Designing a minibinder against acyl-CoA thioester hydrolase from Pseudomonadota

Target sequence: MTSAVIFETASAIHIKRITVDVDSIDIHQHVNNQEYLRWMQDIAIEHSSLQGWPMERYLETGASWYVKSHFIEYLKPATLGDTLIVGTWVAAMGERNSPRRTLFLHADTHQIVARAETQWIFVSLRNGRPLAIPDAVRQAFVIIDAEDAALAAIRQQAKG

Starting binder: SLREFLRELLREFFRLFQNYMYNRFRDGDDDGFDDDDDDDDDDEALAVLYELMKKIYRVKKNV

Co-folded model of the target and the binder:
Amino acid sequence: MTSAVIFETASAIHIKRITVDVDSIDIHQHVNNQEYLRWMQDIAIEHSSLQGWPMERYLETGASWYVKSHFIEYLKPATLGDTLIVGTWVAAMGERNSPRRTLFLHADTHQIVARAETQWIFVSLRNGRPLAIPDAVRQAFVIIDAEDAALAAIRQQAKG
Amino acid sequence: SLREFLRELLREFFRLFQNYMYNRFRDGDDDGFDDDDDDDDDDEALAVLYELMKKIYRVKKNV
């Protein structure tokens, strides 16, 4: 495997750490399931920004991303004071849609807490119609279609 | 700070945009075109939202 292939895989994933605080837990002292959705959207915007496409650049072109759907599995609870490692990447790009995947891991065990996929639709801000994703946007993201490769990369980067 | 406030305001308008588009796609098909035939300028709310988002961005850029 060449160094370029290794760097492309590592650069495709945006990773951040989130510490669970009192604002994120429910009465049972577990993370509110709605918080995962907020974190997923925030990290997607961050990833796009780091790749050269902040919200402002989309606005300048008259377009934006719209969330069509979320799918999320809650595999283990997270509680107050836990640190989560969150990794997100683009799984594919269709003509007008792009599935994004996100993994949440416990920072101390690297076990998966939650896993998710979001369907993003590229739309015009002028008339709300779906638009073909421009080549410049396509070229900003490296695609990872295998979750096991993404998980391995996330775990490797989290150790660094 | 004014820059942080403007960033959060832009995120709020992005959420409003998501909600507006949800209602539109709820009534239409997946390609997002309503079958209202030739009426393509009914998105006054979208136009207002888009102009406000652009104004926030321009102010933030100059801060």
């Amino acid at each position: 495997m060449t160094s370029a292939v290794i760097f492309e895989t590592a650069s495709a994933i945006h990773i951040k750490r989130i510490t669970v605080d009192v604002d994120s837990i429910d009465i049972h002292q577990h993370v509110n399931n709605q918080e995962y959705l907020r974190w997923m959207q925030d990290i997607a915007i961050e990833h796009s920004s780091l790749q050269g496409w902040p919200m402002e650049r989309y606005l300048e072109t008259g377009a934006s991303w719209y969330v069509k759907s979320h799918f999320i599995e809650y595999l283990k609870p997270a509680t107050l004071g836990d640190t989560l490692i969150v990794g997100t990447w683009v799984a594919a790009m269709g003509e007008r849609n792009s599935p994004r995947r996100t993994l949440f891991l416990h920072a101390d065990t690297h076990q998966i807490v939650a896993r998710a996929e979001t369907q993003w639709i590229f739309v015009s801000l002028r008339n709300g119609r779906p638009l073909a994703i421009p080549d410049a946007v396509r070229q900003a993201f490296v695609i990872i279609d295998a979750e096991d490769a993404a998980l391995a990369a996330i775990r490797q980067q989290a150790k660094g | 700070s004014l820059r942080e406030f403007l960033r959060e305001l832009l995120r709020e308008f992005f959420r409003l945009f998501q909600n507006y588009m949800y209602n539109r796609f709820r009534d239409g098909d997946d390609d997002g075109f309503d079958d209202d035939d030739d009426d393509d300028d009914d998105d006054e709310a979208l136009a207002v939202l888009y102009e406000l988002m652009k104004k926030i961005y321009r102010v933030k850029k100059n801060v």

Nothing here was measured in a lab: the structures and the effect of each design all come from computer prediction.

The first design, Leu10Lys/Asp30Met, has a large positive predicted effect and becomes the current lead. In the binder's first helix, Leu10 lay against target Met55, Glu56 and Leu59, whereas the lysine only grazes Glu56. Replacing the loop residue Asp30 removes a salt bridge to target Lys68. A lysine may suit the acidic neighborhood, but these mostly lost contacts do not explain the gain.

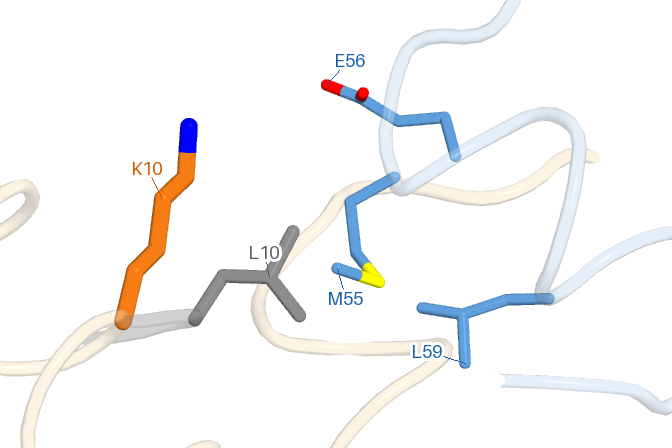
Leu10Lys near Met55, Glu56 and Leu59, with the old side chain gray, the new one orange and target residues blue. Throughout, dashed lines are the polar contacts of just the one model drawn; the text follows the consensus of the predictions, so the two can differ.

With Arg24Lys/Tyr50Gln the predicted effect is negative, so the lead stands. Lys24 still touches target Gly128 but loses the arginine's hydrogen bond to the Asn127 backbone. In the second helix, Tyr50 bonded to the target's Leu59 backbone and packed against Gly62 and Leu125, while the smaller glutamine scarcely reaches Leu125. Either loss could be responsible.

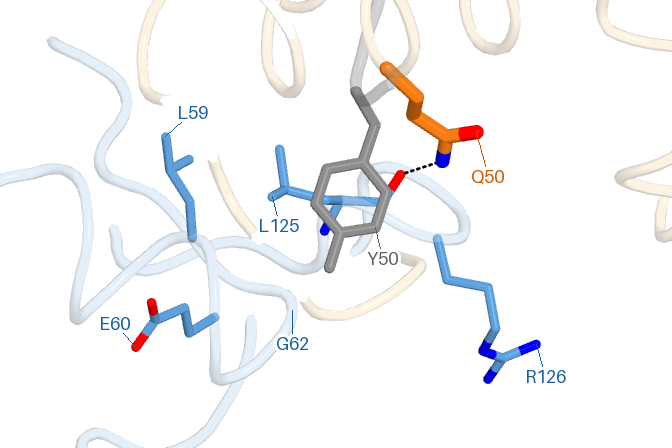
Tyr50Gln near target Leu59, Gly62 and Leu125.

Gln18Glu/Met53Trp has a strongly negative predicted effect. Binder Gln18 hydrogen-bonds to the backbone of target strand residues Trp65 and Val67 and rests on Tyr66, while Met53 touches target Leu59. The variant cannot be placed reliably, so its contacts are unknown. Glutamate lacks the amide's hydrogen-bond donor, and tryptophan may be too bulky at 53.

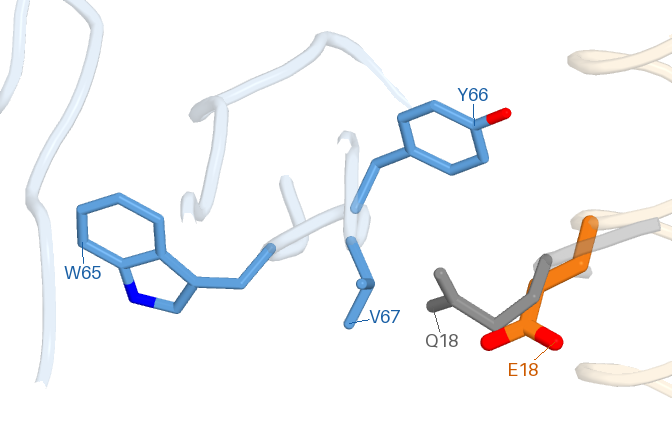
Gln18Glu beside target Trp65, Tyr66 and Val67.

For Tyr22His/Tyr57Leu/Arg58Ala, the prediction is negative. His22 retains little of the tyrosine's packing on target Tyr66, and Leu57 keeps target Glu56 and Leu59 but lets go of Met55. Position 58 has no stable contact either way. Binder Phe25 also leaves Tyr66, so thinner cover over that ring is a plausible cause.

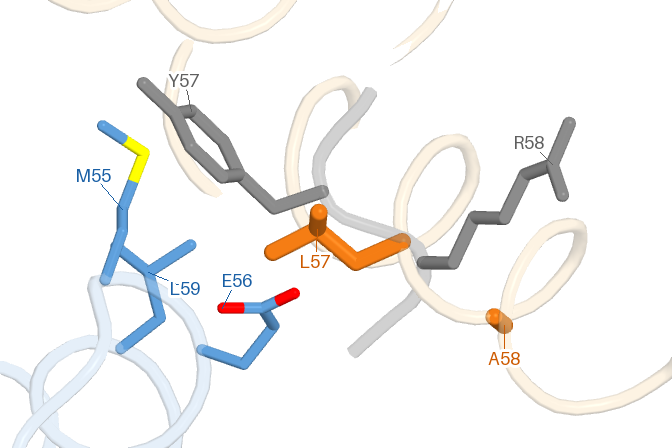
Tyr57Leu/Arg58Ala with target Met55, Glu56 and Leu59.

Arg11Asp/Gln18Trp/Asp38Trp produces a large negative predicted effect, with no dependable binding mode. In the lead, binder Arg11 pairs with target Asp42, though close to the like-charged Arg38, and binder Asp38 pairs with target Arg129. Neither salt bridge can survive these substitutions, and tryptophan cannot reproduce the paired backbone bonds of Gln18.

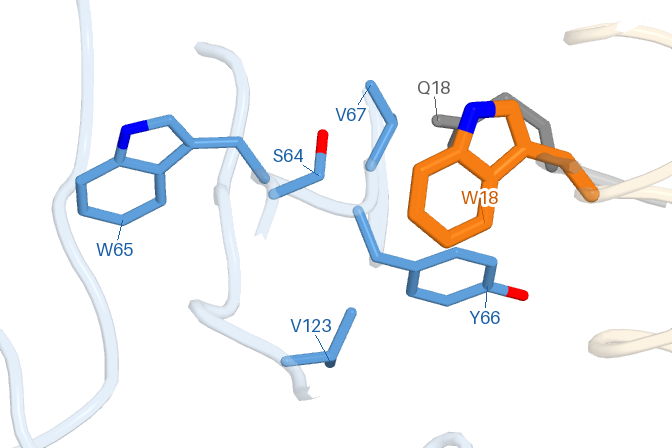
Gln18Trp beside target Trp65, Tyr66 and Val67.

The predicted effect of Arg11Tyr/Gln18Glu is negative. Tyr11 trades the salt bridge for packing on target Arg38 and Gln41. Glu18 only brushes target Gln41, Tyr66 and Val67, and both backbone hydrogen bonds disappear. That fits the idea that the strand needs a partner able to donate as well as accept.

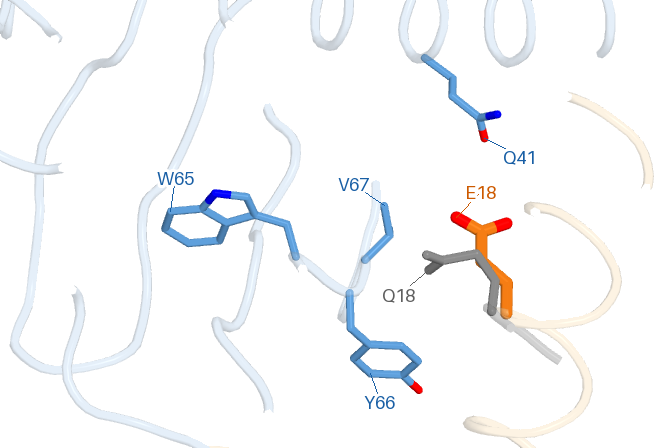
Gln18Glu with target Gln41, Trp65, Tyr66 and Val67.

Gln18Phe/Tyr50Ala comes out strongly negative in the prediction, and the binder finds no convincing position. Phenylalanine cannot hydrogen-bond to the target strand, and alanine removes the ring that covered target Leu125. Weakening both helices' attachments at once may be too much.

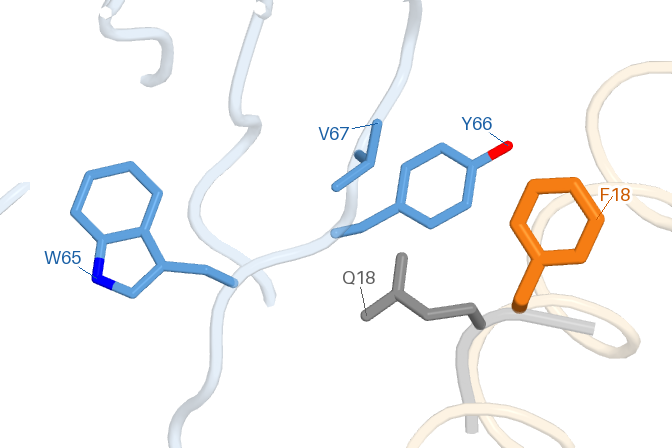
Gln18Phe, laid onto the earlier design's pose, beside target Trp65, Tyr66 and Val67.

Phe14Trp/Tyr50Leu/Asn62Tyr has a negative predicted effect. Binder Phe14 sits among target Gln41, Ile45, Met55 and Trp120; tryptophan keeps the last three contacts and hydrogen-bonds to Gln41. Leu50 packs on target Leu59 and Leu125 but has no hydroxyl for the backbone bond, and Tyr62 gives up a faint touch on target Glu60. The lost bond may matter, as may binder Phe17 slipping off target Val123.

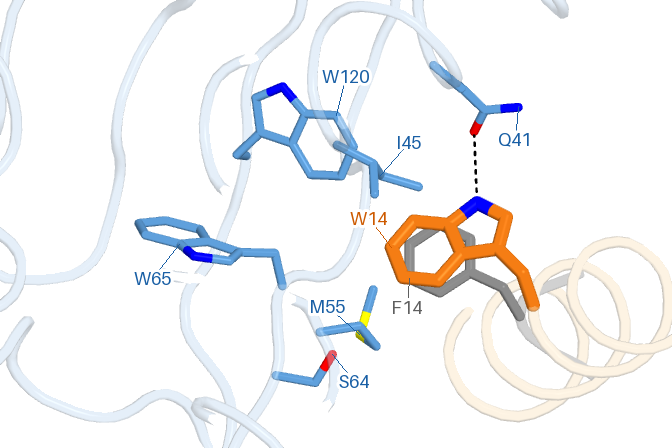
Phe14Trp among target Gln41, Ile45, Met55 and Trp120.

With Tyr22Ile/Asp29Glu/Leu46Pro, the predicted effect is large and negative, leaving no trustworthy pose. Binder Tyr22 packed on target Tyr66, Asp29 had no lasting contact, and Leu46 lay against target Leu125 and Asn127. Proline may distort the second helix where it meets that target loop, though losing the ring at 22 could contribute.

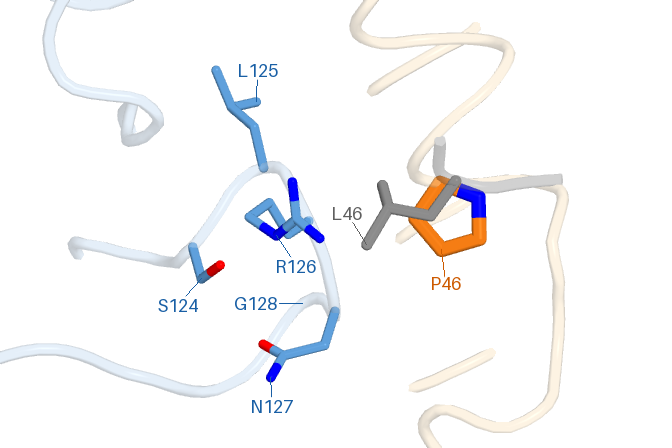
Leu46Pro beside target Leu125, Arg126 and Asn127.

Tyr20Trp/Met21Val/Met53Arg has a positive predicted effect and takes over as the current lead. Tyr20 had no stable contact, but the larger tryptophan reaches target Leu125, Asn127 and Gly128. Val21 keeps the methionine's packing on target Tyr66 and Val123 while releasing Gly128. Arg53 retains the contact with target Leu59, bonds to its backbone and also touches Leu125. The pose shifts, and binder Lys10 now forms a salt bridge with target Glu56. Better coverage of the loop may help, but no substitution can be credited alone.

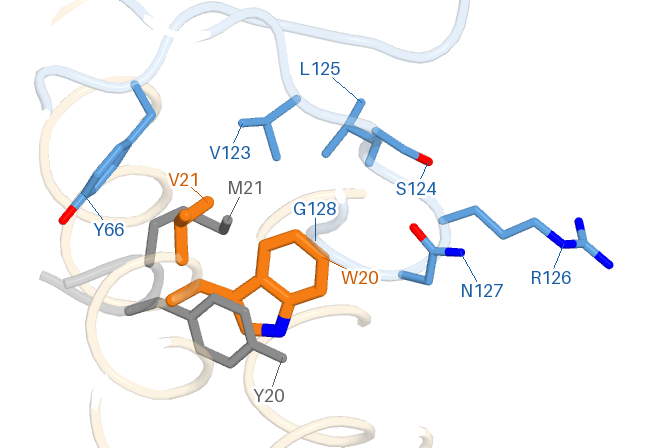
Met21Val and Tyr20Trp with target Tyr66, Val123, Leu125, Asn127 and Gly128.

For Phe14Arg/Leu49Lys the predicted effect is sharply negative, and the binder's placement becomes uncertain. Phe14 was packed against target Gln41, Ile45 and Trp120, and Leu49 against target Leu125. Both substitutions put charge into largely nonpolar contacts, where shedding water is probably costly.

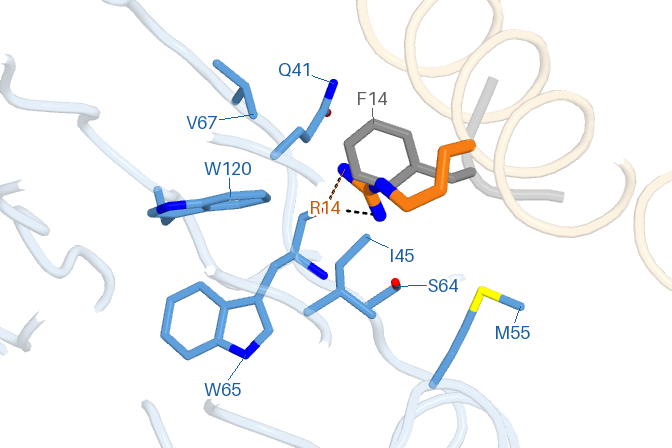
Phe14Arg among target Gln41, Ile45 and Trp120.

Phe25Leu/Asp34Asn is neutral in its predicted effect and is not carried forward. Leu25 only skims target Tyr66, where the phenylalanine packed, and the backbone hydrogen bond from binder position 34 to target Arg129 goes. Neither contact appears essential in this lead.

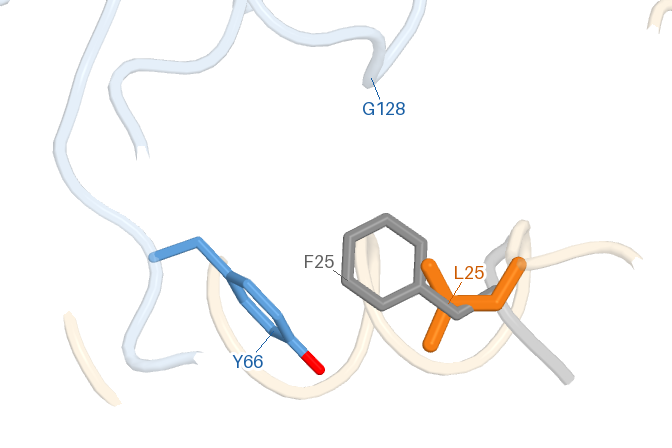
Phe25Leu near target Tyr66 and Gly128.

The predicted effect of Leu46Lys/Tyr57Leu is positive, making it the current lead. Position 46 moves from target Leu125 to Arg126, where the lysine packs and hydrogen-bonds to the backbone, a contact that can work despite their like charges. Leu57 still lies against target Glu56 and Glu60 but loses the tyrosine's bond to the Glu60 backbone. Tyr57Leu also appeared in an earlier losing design, so its value may depend on its companions.

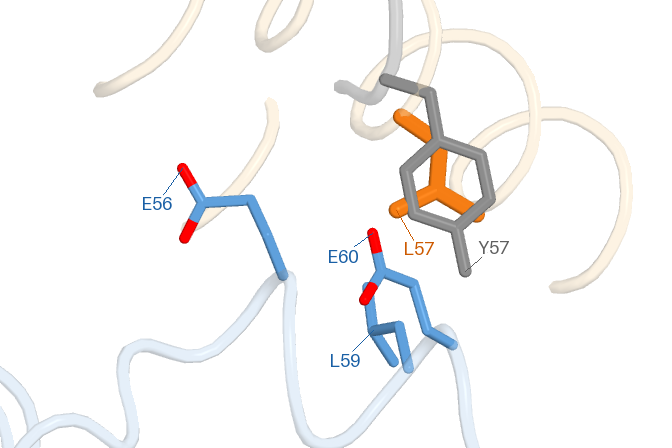
Tyr57Leu with target Glu56, Leu59 and Glu60.

Gln18Asn/Gly28Ile/Ile56Val gives a negative predicted effect. Asparagine, one carbon shorter than glutamine, keeps target Tyr66 and the bond to Val67 but loses the bond to Trp65. Ile28 adds a faint touch on target Arg129, and Val56 packs on target Leu59 as isoleucine did. The missing hydrogen bond is the likeliest cause.

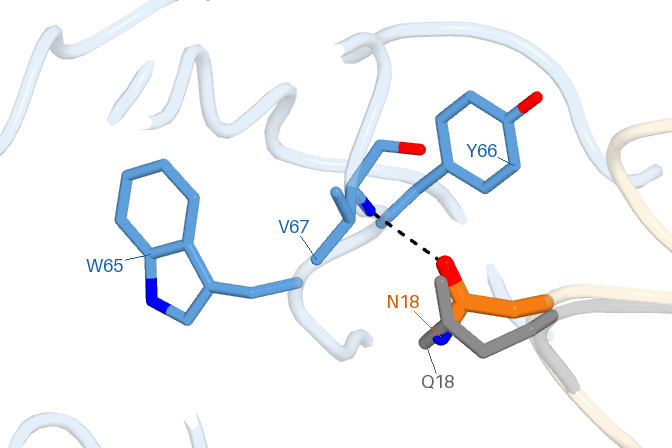
Gln18Asn beside target Trp65, Tyr66 and Val67.

Lys10Tyr/Phe14Thr/Gly32Trp is also predicted to have a negative effect. Tyr10 packs on target Ile45 and Met55 and swaps the Glu56 salt bridge for a hydrogen bond. Thr14 loses target Trp120 and barely reaches its other neighbors, and binder Gln18 loses its bond to Trp65. Trp32 gains contacts with target Arg129 and Pro130 that glycine lacked, but these apparently cannot offset the losses.

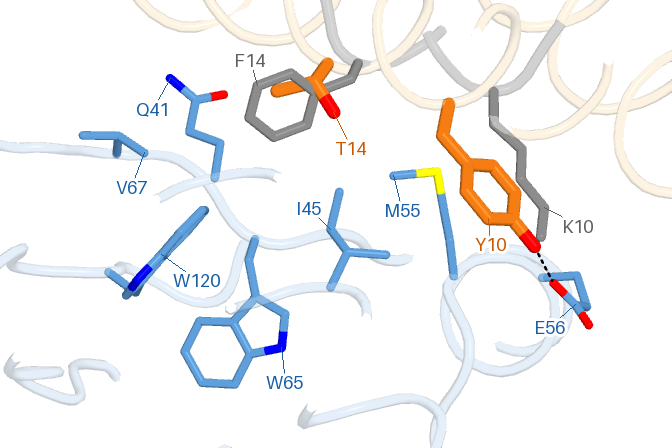
Lys10Tyr/Phe14Thr with target Gln41, Ile45, Met55, Glu56 and Trp120.

With Gln18Asn/Asp35Glu, the predicted effect is negative. Asn18 again bonds to target Val67 but not Trp65, while position 35 goes from no stable contact to grazing target Arg129. With so little else altered, this is the clearest suggestion that glutamine's length matters.

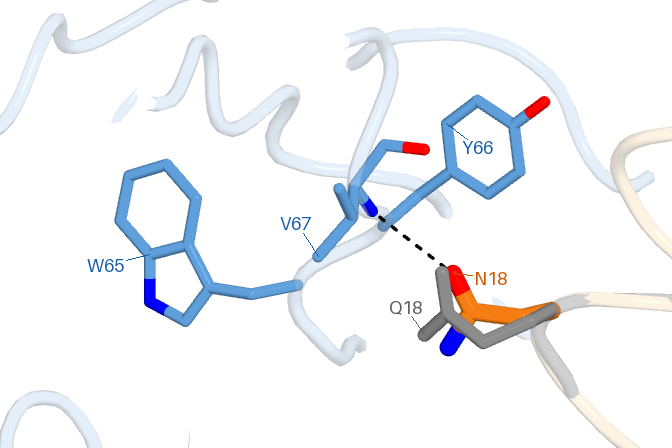
Gln18Asn with the target strand from Trp65 to Val67.

Phe13Leu/Gly32Gln/Arg53Tyr has a large negative predicted effect and yields no reliable complex. Binder Phe13 spanned target Met55, Leu59 and Leu125, Arg53 bonded to the Leu59 backbone, and Gly32 had no steady partner. A smaller residue at 13 and a rigid ring at 53 may together spoil the fit around Leu59.

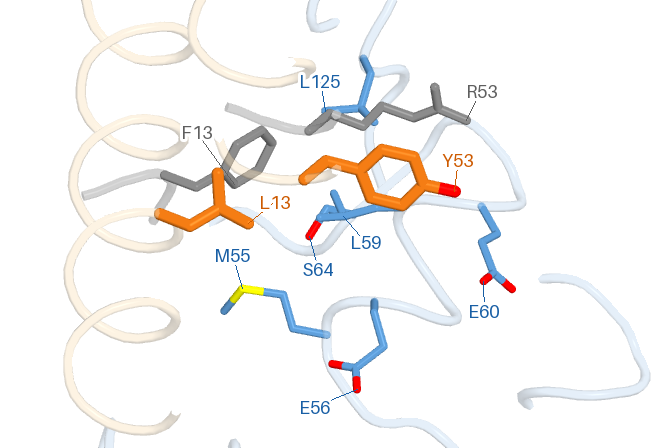
Arg53Tyr and Phe13Leu near target Met55, Leu59 and Leu125.

For Phe17Gln/Arg53Lys/Lys60Phe, the prediction is strongly negative. Binder Phe17 covered target Ser64, Trp65, Val123 and Leu125, and glutamine keeps only Ser64. Lys53 loses target Leu59, Phe60 loses target Glu56, and binder Tyr50 comes off Leu125. Stripping so much nonpolar packing probably accounts for much of the drop.

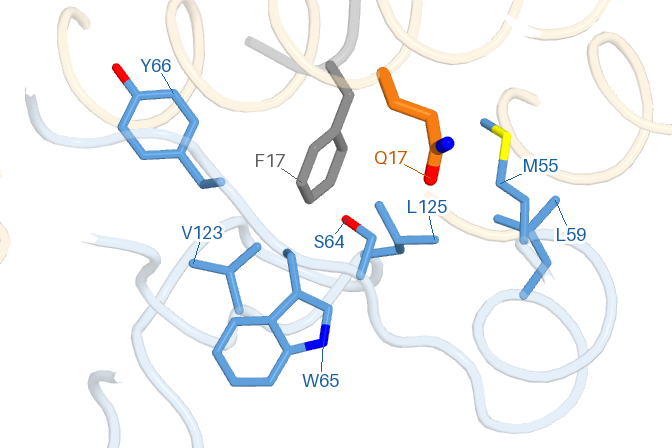
Phe17Gln among target Ser64, Trp65, Val123 and Leu125.

The best design overall therefore carries Leu10Lys/Tyr20Trp/Met21Val/Asp30Met/Leu46Lys/Met53Arg/Tyr57Leu. Its predicted improvement over the start is large, and its interface is modelled with confidence.

Final binder: SLREFLRELKREFFRLFQNWVYNRFRDGDMDGFDDDDDDDDDDEAKAVLYELRKKILRVKKNV

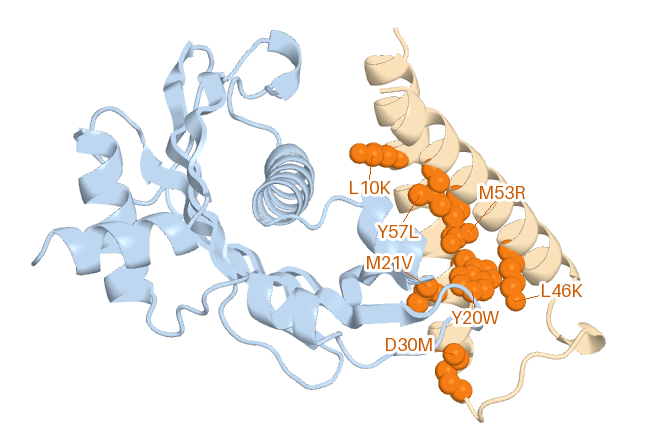
The final complex, with the target pale blue, the binder pale orange and side chains that differ from the start as orange spheres.

The predictions favor a binder with an aromatic core on its first helix: Phe13 over target Met55, Leu59 and Leu125, Phe14 against Gln41 and Trp120, and Phe17 over Trp65, Val123 and Leu125. They favor glutamine at binder position 18, bonding to the backbone of both Trp65 and Val67, with Val21 and Tyr22 covering target Tyr66. The target's Leu125 loop suits large rings at binder positions 20 and 50. Long basic side chains fit at the edges, with Lys10 paired to target Glu56, and Lys46 and Arg53 reaching the backbone of target Arg126 and Leu59.

The predictions argue against replacing Gln18, shrinking or charging the aromatic core, removing Tyr50, or putting proline into the second helix. Extra contacts from the binder's loop do not appear to make up for such losses. Since every design combined substitutions, these preferences remain inferences about individual positions.